Client: Which surface of the target does this antibody Fv cover?

Consultant: A largely helical, acid-rich patch on the MI domain of Arabidopsis thaliana MA3 domain-containing translation regulatory factor 3. Every structure and binding outcome here is computed, and none is measured.

Client: The target sequence is: RFKEDIVTIIHEYFNSDDIPELIRSLEDLGAPEYNPIFLKKLITLALDRKNHEKEMASVLLSSLHIEMFTTEDVADGFVMLLESAEDTALDILDASNELALFLARAVIDDVLAPFNLEEISS

The starting design is: VH: QVQLVQSGAEVKKPGASVKVSCKAFGYTFTRRVLHWVRQAPGQGLEWVGWIEPERGKTKYAQKFQGRVTMTRDTSISTAYMELSRLRSDDTAVYYCARFFVTNDYGGFDVWGQGTMVTVSS VL: DIQMTQSPSSVSASVGDRVTIACRASQDISDDLNWYQQRPGKAPQLLIYAADTLESGVPSRFSGSGSGTDFTLTINSLQPEDFATYYCQQDGSLPYTFGGGTKLEIK

A model of the two together, with the target as the first chain:
Amino acid sequence: RFKEDIVTIIHEYFNSDDIPELIRSLEDLGAPEYNPIFLKKLITLALDRKNHEKEMASVLLSSLHIEMFTTEDVADGFVMLLESAEDTALDILDASNELALFLARAVIDDVLAPFNLEEISS
Amino acid sequence: QVQLVQSGAEVKKPGASVKVSCKAFGYTFTRRVLHWVRQAPGQGLEWVGWIEPERGKTKYAQKFQGRVTMTRDTSISTAYMELSRLRSDDTAVYYCARFFVTNDYGGFDVWGQGTMVTVSS
Amino acid sequence: DIQMTQSPSSVSASVGDRVTIACRASQDISDDLNWYQQRPGKAPQLLIYAADTLESGVPSRFSGSGSGTDFTLTINSLQPEDFATYYCQQDGSLPYTFGGGTKLEIK
């Protein structure tokens, strides 16, 4: 159920570009142990979207890191995403390249520390 | 080894408050949400709320809103639950429990041993 | 709130028997259903998560099934150590809610 609600929240965000409303919706779910799952779903759904929505996903992640997500939530979400990468690559051409770009952007935005990137890559 | 160790049993009078502690061992305390669940004698389990230890954020079941306060001290990896204005129907064993989540969902995988709180006049 | 209804409330069975416990949710929870075992005087222990996935170290005689609103826990070839109370729990929305429990007594 949380996974279904998360997908709905993400689709609404891609349509509305309303970060405060997304944050309110996540707070209403009240399940911060799912924050890594939210990150995984956000990036996965963005892979099927155009560059505008990919940019929206990166901007949202930076806002979530400031407002709600811990550094560990972000690192765990990327670990989960990369552990699923084989399935994602089968479904989406260029998925590996796009995932690498999201990781690099997260480091540039100070959402993911370079130290955490080394842990994720190992 | 992952473990949650709770404070000892308490006997209280109606109207008093109780504060139960839960100390975490064997994992990074700030990485996991801790939940509190209670069980009245001979009864089932009832969710009380959670605390996220890094930022100290909490959420309480509506039934306990206004009477429960959950806190933590990250320097000693310890969470606390304080219940005020105690009534006889608050008599229960209070558990802290860690909720794990993976790609496939999870559950309460680690429980404290429980703390009996008895409220009697 | 999602209400979880367990049946039966208690059952007596012999070692070697097959026991089935039912759990019903008041609304669709997909597979967001966990099962716990609680032995007398002990904290609950996770048996099954995601409706049908055994937690590490849980004997294969335990199995779960169901989706949506109707779920079952089955214990094949009941052992003396299975004497306990069993709870279902939904983790699809807050507040997390538990069934009323099923007490398994060994004849």
């Amino acid at each position: 159920r949380f996974k279904e609600d998360i997908v709905t929240i993400i689709h609404e965000y891609f349509n509305s570009d309303d970060i405060p409303e997304l944050i309110r919706s996540l707070e209403d779910l009240g399940a911060p142990e799912y924050n890594p799952i939210f990150l995984k779903k956000l990036i996965t759904l963005a892979l099927d979207r155009k560059n505008h929505e990919k940019e929206m996903a990166s901007v949202l992640l930076s806002s979530l890191h400031i407002e709600m997500f811990t550094t560990e939530d972000v690192a765990d979400g990327f670990v989960m995403l990369l552990e699923s990468a084989e399935d994602t690559a089968l479904d989406i051409l260029d998925a590996s390249n796009e995932l690498a770009l999201f990781l690099a952007r997260a480091v540039i935005d100070d959402v993911l520390a370079p130290f955490n990137l080394e842990e994720i890559s190992s | 080894q992952v473990q949650l160790v709770q404070s000892g049993a308490e006997v209280k009078k109606p109207g008093a408050s109780v504060k139960v502690s839960c100390k975490a061992f064997g994992y990074t305390f700030t990485r996991r949400v801790l939940h509190w669940v209670r069980q009245a004698p001979g009864q089932g389990l009832e969710w009380v709320g959670w605390i996220e230890p890094e930022r100290g954020k909490t959420k309480y079941a509506q039934k306990f809103q206004g009477r429960v306060t959950m806190t933590r001290d990250t320097s000693i990896s310890t969470a606390y639950m304080e219940l005020s204005r105690l009534r006889s129907d608050d008599t229960a064993v209070y558990y802290c429990a860690r909720f794990f989540v993976t790609n496939d969902y999870g559950g309460f995988d680690v429980w404290g041993q429980g703390t009996m709180v008895t409220v009697s006049s | 709130d999602i209400q979880m209804t367990q049946s039966p409330s208690s059952v007596s069975a012999s070692v070697g028997d097959r026991v089935t416990i039912a759990c019903r949710a008041s609304q669709d929870i997909s597979d967001d259903l966990n099962w716990y075992q609680q032995r007398p005087g002990k904290a609950p222990q996770l048996l099954i998560y995601a409706a049908d996935t055994l937690e590490s170290g849980v004997p294969s005689r335990f199995s779960g099934s169901g989706s949506g609103t109707d779920f079952t826990l089955t214990i094949n070839s009941l052992q003396p150590e299975d004497f306990a109370t069993y709870y279902c729990q939904q983790d699809g929305s807050l507040p997390y809610t538990f069934g009323g429990g099923t007490k398994l007594e060994i004849k």

Consultant: Numbering is sequential along each chain. H: and L: mark the binder's heavy and light chains, and target residues have no prefix.

Client: Is H:F100R with H:V101I, L:G92A and L:Y96R an upgrade over the starting design?

Consultant: No, it's a large predicted downgrade. In the parent sequence, H:Val101 of CDR-H3 rests against Glu33, Tyr34 and Ile37, and L:Tyr96 of CDR-L3 against Phe2, while H:Phe100 and L:Gly92 make little or no contact. The variant has no reliable pose, so I can't single out a cause.

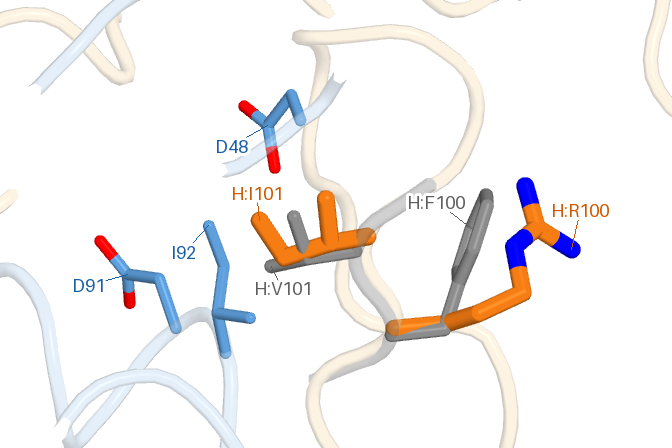
H:V101I and H:F100R near Asp48, Asp91 and Ile92, with the old binder overlaid on the new pose, old side chains gray, new ones orange and target residues blue. These views use one predicted model apiece and draw its polar contacts as dashes; some don't hold up in repeat predictions, and the text doesn't count them.

Client: If we introduce H:V33W and H:T102Y, should we expect improvement?

Consultant: No, expect a decline. H:Val33 in CDR-H1 sits against Pro32 and Glu33, and H:Thr102 in CDR-H3 grazes Ile37 and Met80. Large aromatic rings may crowd these spots, but the variant's placement is too uncertain to tell.

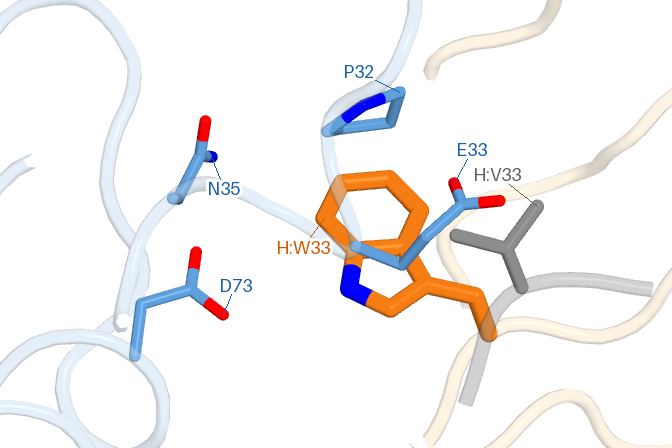
H:V33W with target Pro32, Glu33, Asn35 and Asp73.

Client: Hypothetically, would H:R31Y with H:Y105Q make binding worse or better?

Consultant: Better, by prediction, and this becomes the parent sequence. In CDR-H1, H:Tyr31 keeps the arginine's packing against Glu72 but gives up its salt bridge to Asp76. In CDR-H3, either residue at H:105 only brushes Lys3. These contacts don't explain the gain.

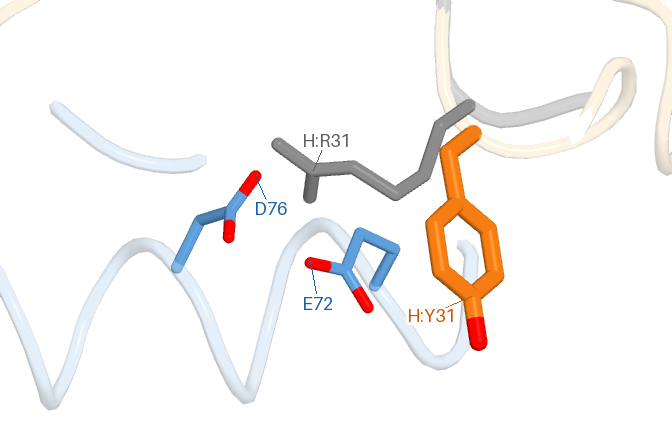
H:R31Y with target Glu72 and Asp76.

Client: Is H:Y31R with H:E52D an upgrade over that parent?

Consultant: No, it's a steep predicted downgrade. H:Tyr31 lies against Glu72 and CDR-H2's H:Glu52 against Thr70, but the variant can't be placed with confidence. Since the starting design accommodates H:Arg31, I suspect the aspartate, which may be too short to reach Thr70.

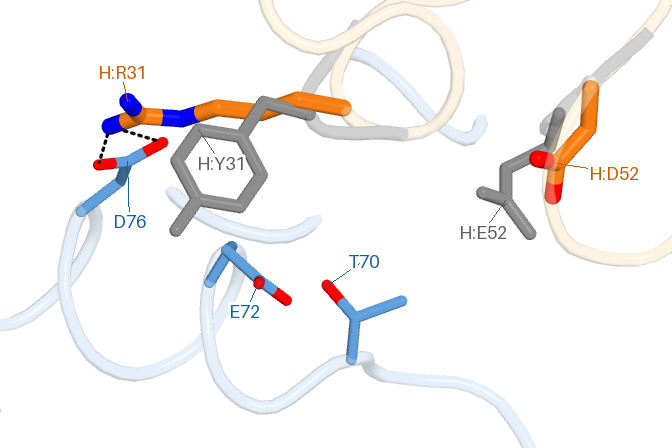
H:Y31R and H:E52D with target Thr70, Glu72 and Asp76.

Client: If we pair H:Y31R with L:Y96R instead, should the binder improve?

Consultant: No, expect no meaningful change, so the parent stays. H:Arg31 forms salt bridges to Glu72 and Asp76. L:Arg96 forms one to Glu33, replacing the tyrosine's hydrogen bond there and its packing against Phe2. The new charge pairs may merely offset what is lost.

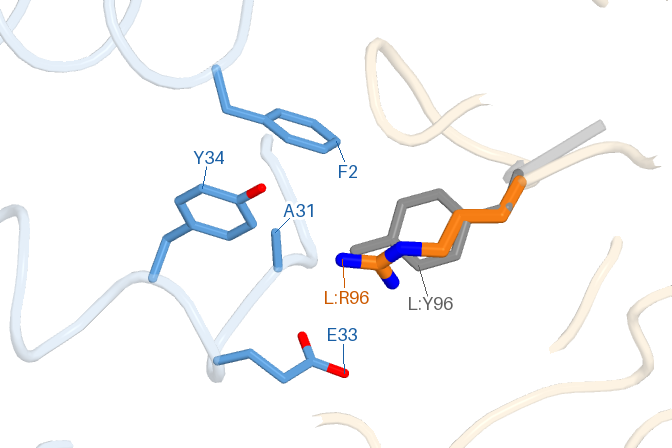
L:Y96R with target Phe2, Ala31, Glu33 and Tyr34.

Client: Would H:Y31R, H:Q105Y, H:G107S and L:G92A together make binding worse or better?

Consultant: Worse, as modelled. H:Arg31 again pairs with Glu72 and Asp76, L:Ala92 keeps the glycine's backbone hydrogen bond to Phe2, and H:105 and H:107 remain peripheral. Elsewhere in CDR-H3, H:Val101 loses Tyr34 and H:Asn103 loses Lys40 and Met80. That may outweigh the added salt bridges, though no substitution is isolated.

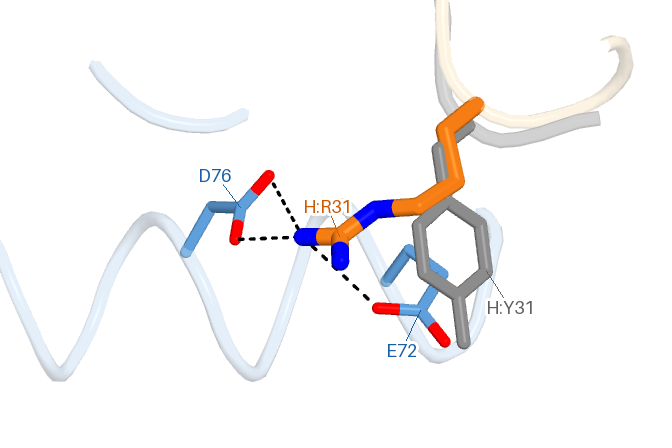
H:Y31R with target Glu72 and Asp76.

Client: Is L:D91N with L:Y96R an upgrade?

Consultant: No, it's a predicted sideways move, and neither is kept. In CDR-L3, L:Asn91 hydrogen-bonds to Tyr34, as the aspartate does through its backbone. L:Arg96 again trades Phe2 packing and a hydrogen bond for a Glu33 salt bridge, with no evident benefit.

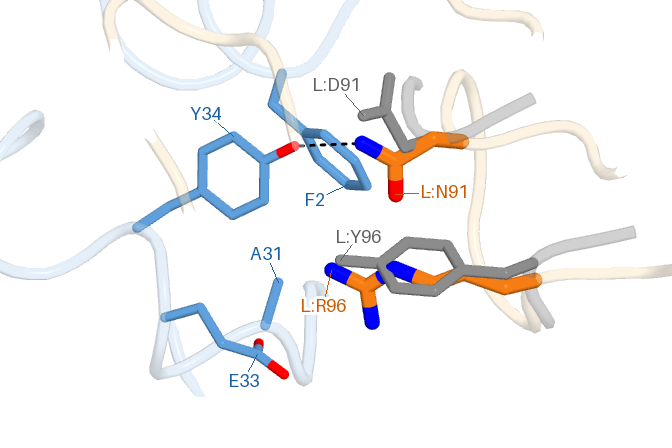
L:Y96R and L:D91N with target Phe2, Ala31, Glu33 and Tyr34.

Client: If we introduce H:E54N and H:N103G, should we expect improvement?

Consultant: No, expect a sharp decline. In the parent, H:Glu54 of CDR-H2 leans on Thr70, while H:Asn103 of CDR-H3 hydrogen-bonds to Lys40, Glu83 and the Met80 backbone. Glycine has no side chain to offer and may loosen the loop, but without a dependable pose I can't separate the two substitutions.

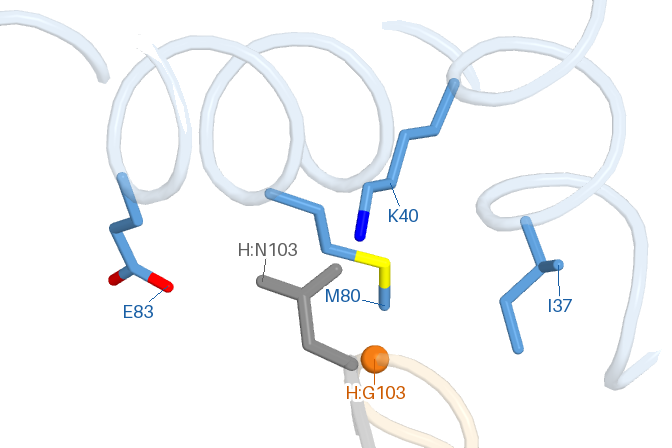
H:N103G with target Ile37, Lys40, Met80 and Glu83.

Client: Hypothetically, would H:E54H with H:V101M be worse or better?

Consultant: Slightly better in the prediction, and both carry forward. H:His54 still meets Thr70, and H:Met101 covers Glu33, Tyr34 and Ile37 as valine does. Elsewhere, L:Asp32 gains a salt bridge to Lys3. Flexible methionine may fit this partly hydrophobic patch a little better, though the histidine could equally contribute.

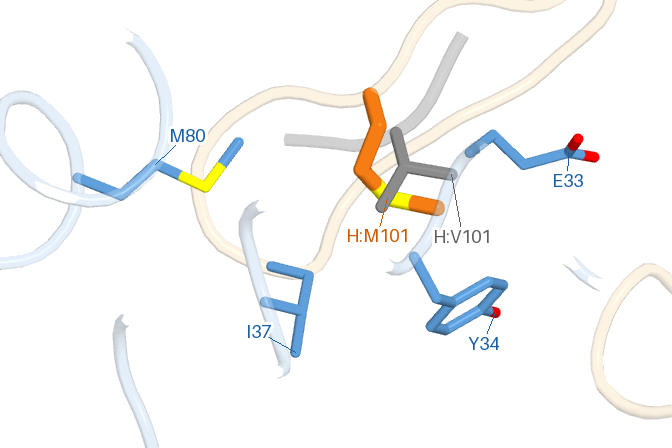
H:V101M with target Glu33, Tyr34, Ile37 and Met80.

Client: Is H:Y31R with H:M101V an upgrade over the new parent sequence?

Consultant: No, it's a predicted downgrade. H:Arg31 stays against Glu72 and adds a salt bridge to Glu119, but the shorter H:Val101 loses Ile37, and L:Asp91 loses its bond to Tyr34. That fits a preference for methionine's reach without proving it.

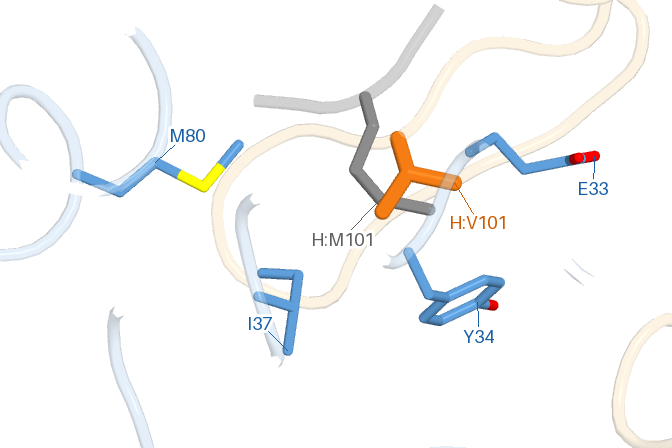
H:M101V with target Glu33, Tyr34, Ile37 and Met80.

Client: If we make H:R55V and H:K57N, should the binder improve?

Consultant: No, expect a large decline. In CDR-H2, H:Arg55 hydrogen-bonds to the backbones of His65, Ile66, Met68 and Phe69, whereas H:Lys57 hardly reaches Glu27. No trustworthy pose emerges for the variant. Valine's side chain can't donate hydrogen bonds, so losing the arginine is the likelier cause.

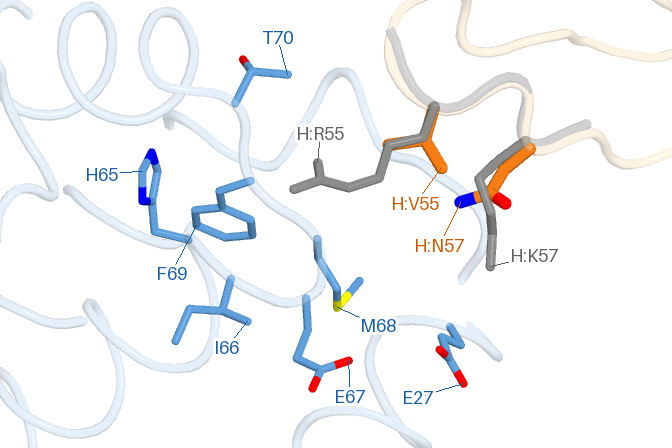
H:R55V and H:K57N with target Glu27 and His65 through Thr70.

Client: Would H:H54T, H:N103R, L:D91M and L:G92E make binding worse or better?

Consultant: Far worse, by prediction. In the parent, H:His54 touches Thr70, H:Asn103 meets Lys40 and Met80, and the backbones of L:Asp91 and L:Gly92 bond to Tyr34 and Phe2. Arginine might repel Lys40, and bulkier residues might distort CDR-L3, but the variant's pose is too doubtful to check.

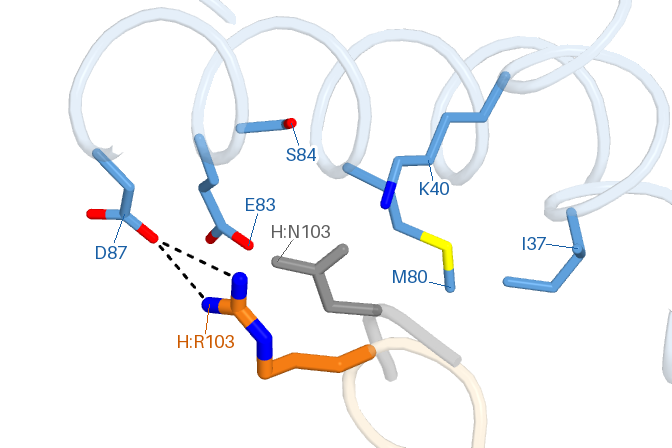
H:N103R with target Ile37, Lys40, Met80, Glu83, Ser84 and Asp87.

Client: Is the combination of H:E52Y, H:H54D, H:Q105Y and L:G92A an upgrade?

Consultant: Yes, it's a predicted upgrade, and all four enter the parent sequence. Where H:Glu52 only skims Pro32 and Thr70, H:Tyr52 packs against both and Asp73, and hydrogen-bonds to Thr70 and Asp73. H:Asp54 and L:Ala92 keep the existing contacts, and H:Tyr105 just grazes Lys3. A ring with a polar tip suits that mixed surface, so H:Tyr52 is a plausible contributor, though the gain belongs to the set.

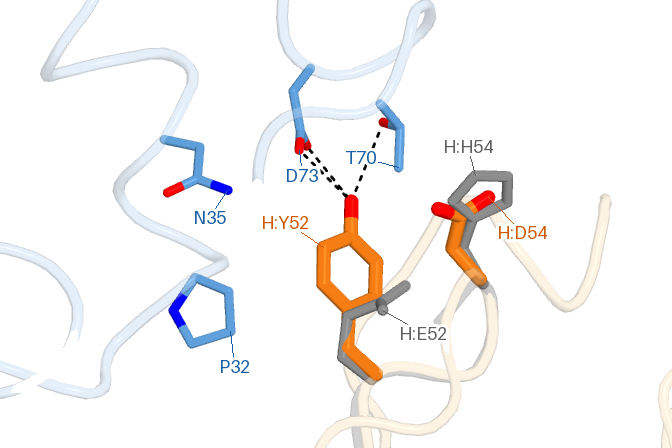
H:E52Y and H:H54D with target Pro32, Asn35, Thr70 and Asp73.

Client: If we now introduce H:Y31R and H:N103G, should we expect improvement?

Consultant: No, expect no meaningful change, and the parent stands. H:Arg31 adds a salt bridge to Glu72, while its neighbour H:Arg32 loses one to Asp76. In this parent H:Asn103 only brushes Met80, which may be why glycine is tolerated here.

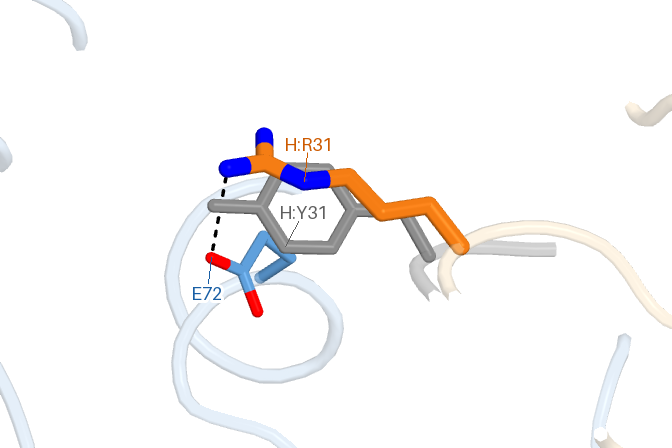
H:Y31R with target Glu72.

Client: Hypothetically, would H:G107S with L:D91N be worse or better?

Consultant: Better, as computed, and both are kept. H:Ser107 in CDR-H3, like the glycine, has no stable target contact, and L:Asn91 retains the backbone bond to Tyr34. Elsewhere, H:Arg55 swaps a backbone partner, Met68 for Glu67. The contacts give no clear reason for the gain.

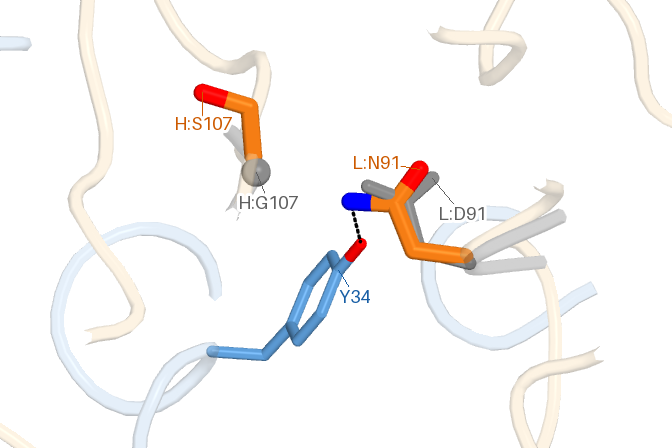
L:D91N and H:G107S with target Tyr34.

Client: Is H:M101S with L:N91L, L:S93I and L:Y96V an upgrade?

Consultant: No, it's a severe predicted downgrade. The parent's H:Met101 covers Tyr34, Ile37 and Met80, and L:Tyr96 packs against Phe2 and hydrogen-bonds to Glu33. L:Asn91 bonds to Tyr34, and L:Ser93 is marginal. The smaller serine and valine probably strip away central packing, although the variant has no convincing pose to inspect.

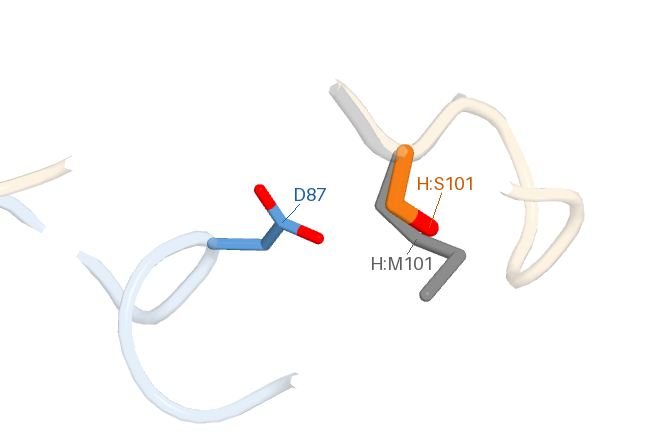
H:M101S near target Asp87, with the old binder overlaid on the new pose.

Client: If we introduce H:Y31K, L:A92P, L:S93R and L:L94V, should the binder improve?

Consultant: No, expect a major decline. L:Pro92 touches Phe2 and Tyr34 but loses the backbone hydrogen bond to Phe2; proline has no amide hydrogen and restricts the loop's shape. L:Val94 loses the leucine's Phe2 contact. L:Arg93 pairs with Asp5 but brings positive charge close to Arg1. Any of these might outweigh the salt bridge H:Lys31 makes to Glu72.

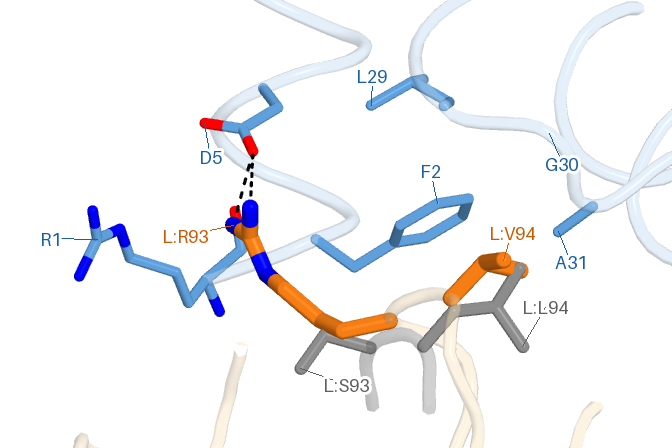
L:L94V and L:S93R with target Arg1, Phe2, Asp5, Leu29, Gly30 and Ala31.

Client: Would H:Y52L with L:S93T make binding worse or better?

Consultant: Far worse, in the prediction. H:Leu52 keeps Pro32 but loses the packing and hydrogen bonds to Thr70 and Asp73, and nearby H:Asp54 loses Thr70 too. L:Thr93 gains packing against Arg1, so the missing tyrosine is the more likely cause.

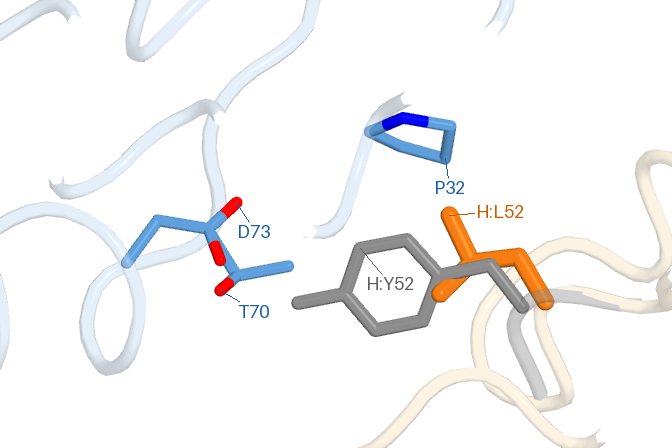
H:Y52L with target Pro32, Thr70 and Asp73.

Client: Which design comes out best overall?

Consultant: The one carrying H:R31Y, H:E52Y, H:E54D, H:V101M, H:G107S, L:D91N and L:G92A, with H:105 back at tyrosine. It is predicted to bind far better than the start, with moderate confidence in the modelled interface.

Its sequence is: VH: QVQLVQSGAEVKKPGASVKVSCKAFGYTFTYRVLHWVRQAPGQGLEWVGWIYPDRGKTKYAQKFQGRVTMTRDTSISTAYMELSRLRSDDTAVYYCARFFMTNDYGSFDVWGQGTMVTVSS VL: DIQMTQSPSSVSASVGDRVTIACRASQDISDDLNWYQQRPGKAPQLLIYAADTLESGVPSRFSGSGSGTDFTLTINSLQPEDFATYYCQQNASLPYTFGGGTKLEIK

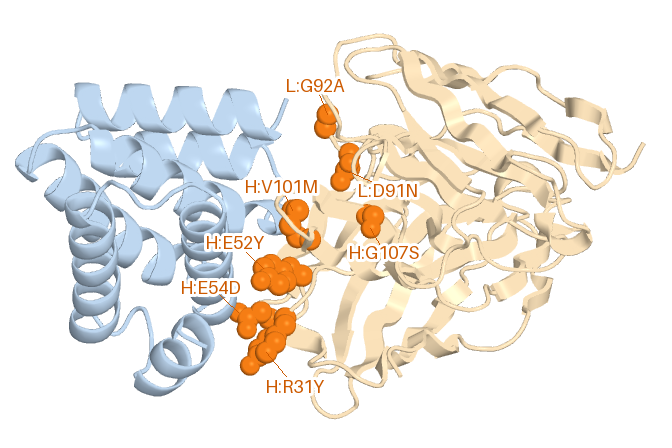
The whole final complex, with the target pale blue, the binder pale orange and side chains that differ from the start as orange spheres.

Client: So what does this target want from a binder?

Consultant: In CDR-H2, the predictions favor tyrosine at H:52, packing against Pro32 while bonding to Thr70 and Asp73, and arginine at H:55, donating hydrogen bonds to the backbone from His65 to Phe69. They favor a hydrophobic side chain at H:101 over Tyr34 and Ile37, with methionine perhaps slightly ahead, and they lean toward tyrosine at H:31 against Glu72. H:Trp50 on Gly30 and Pro32, and H:His35 and H:Phe99 on Glu33, also carry the interface, though no variant tests them.

On the light chain, they favor glycine or alanine at L:92, preserving the backbone bond to Phe2, with L:Leu94 packing alongside. L:96 suits a partner for Glu33, either tyrosine or arginine.

Avoid aspartate or leucine at H:52, valine at H:55, serine at H:101 and proline at L:92, bearing in mind that each fares badly in company with other substitutions. And don't count on positive charge just because the surface is acidic: variants that add salt bridges from H:31 or L:96 are predicted to bind no better than their parents.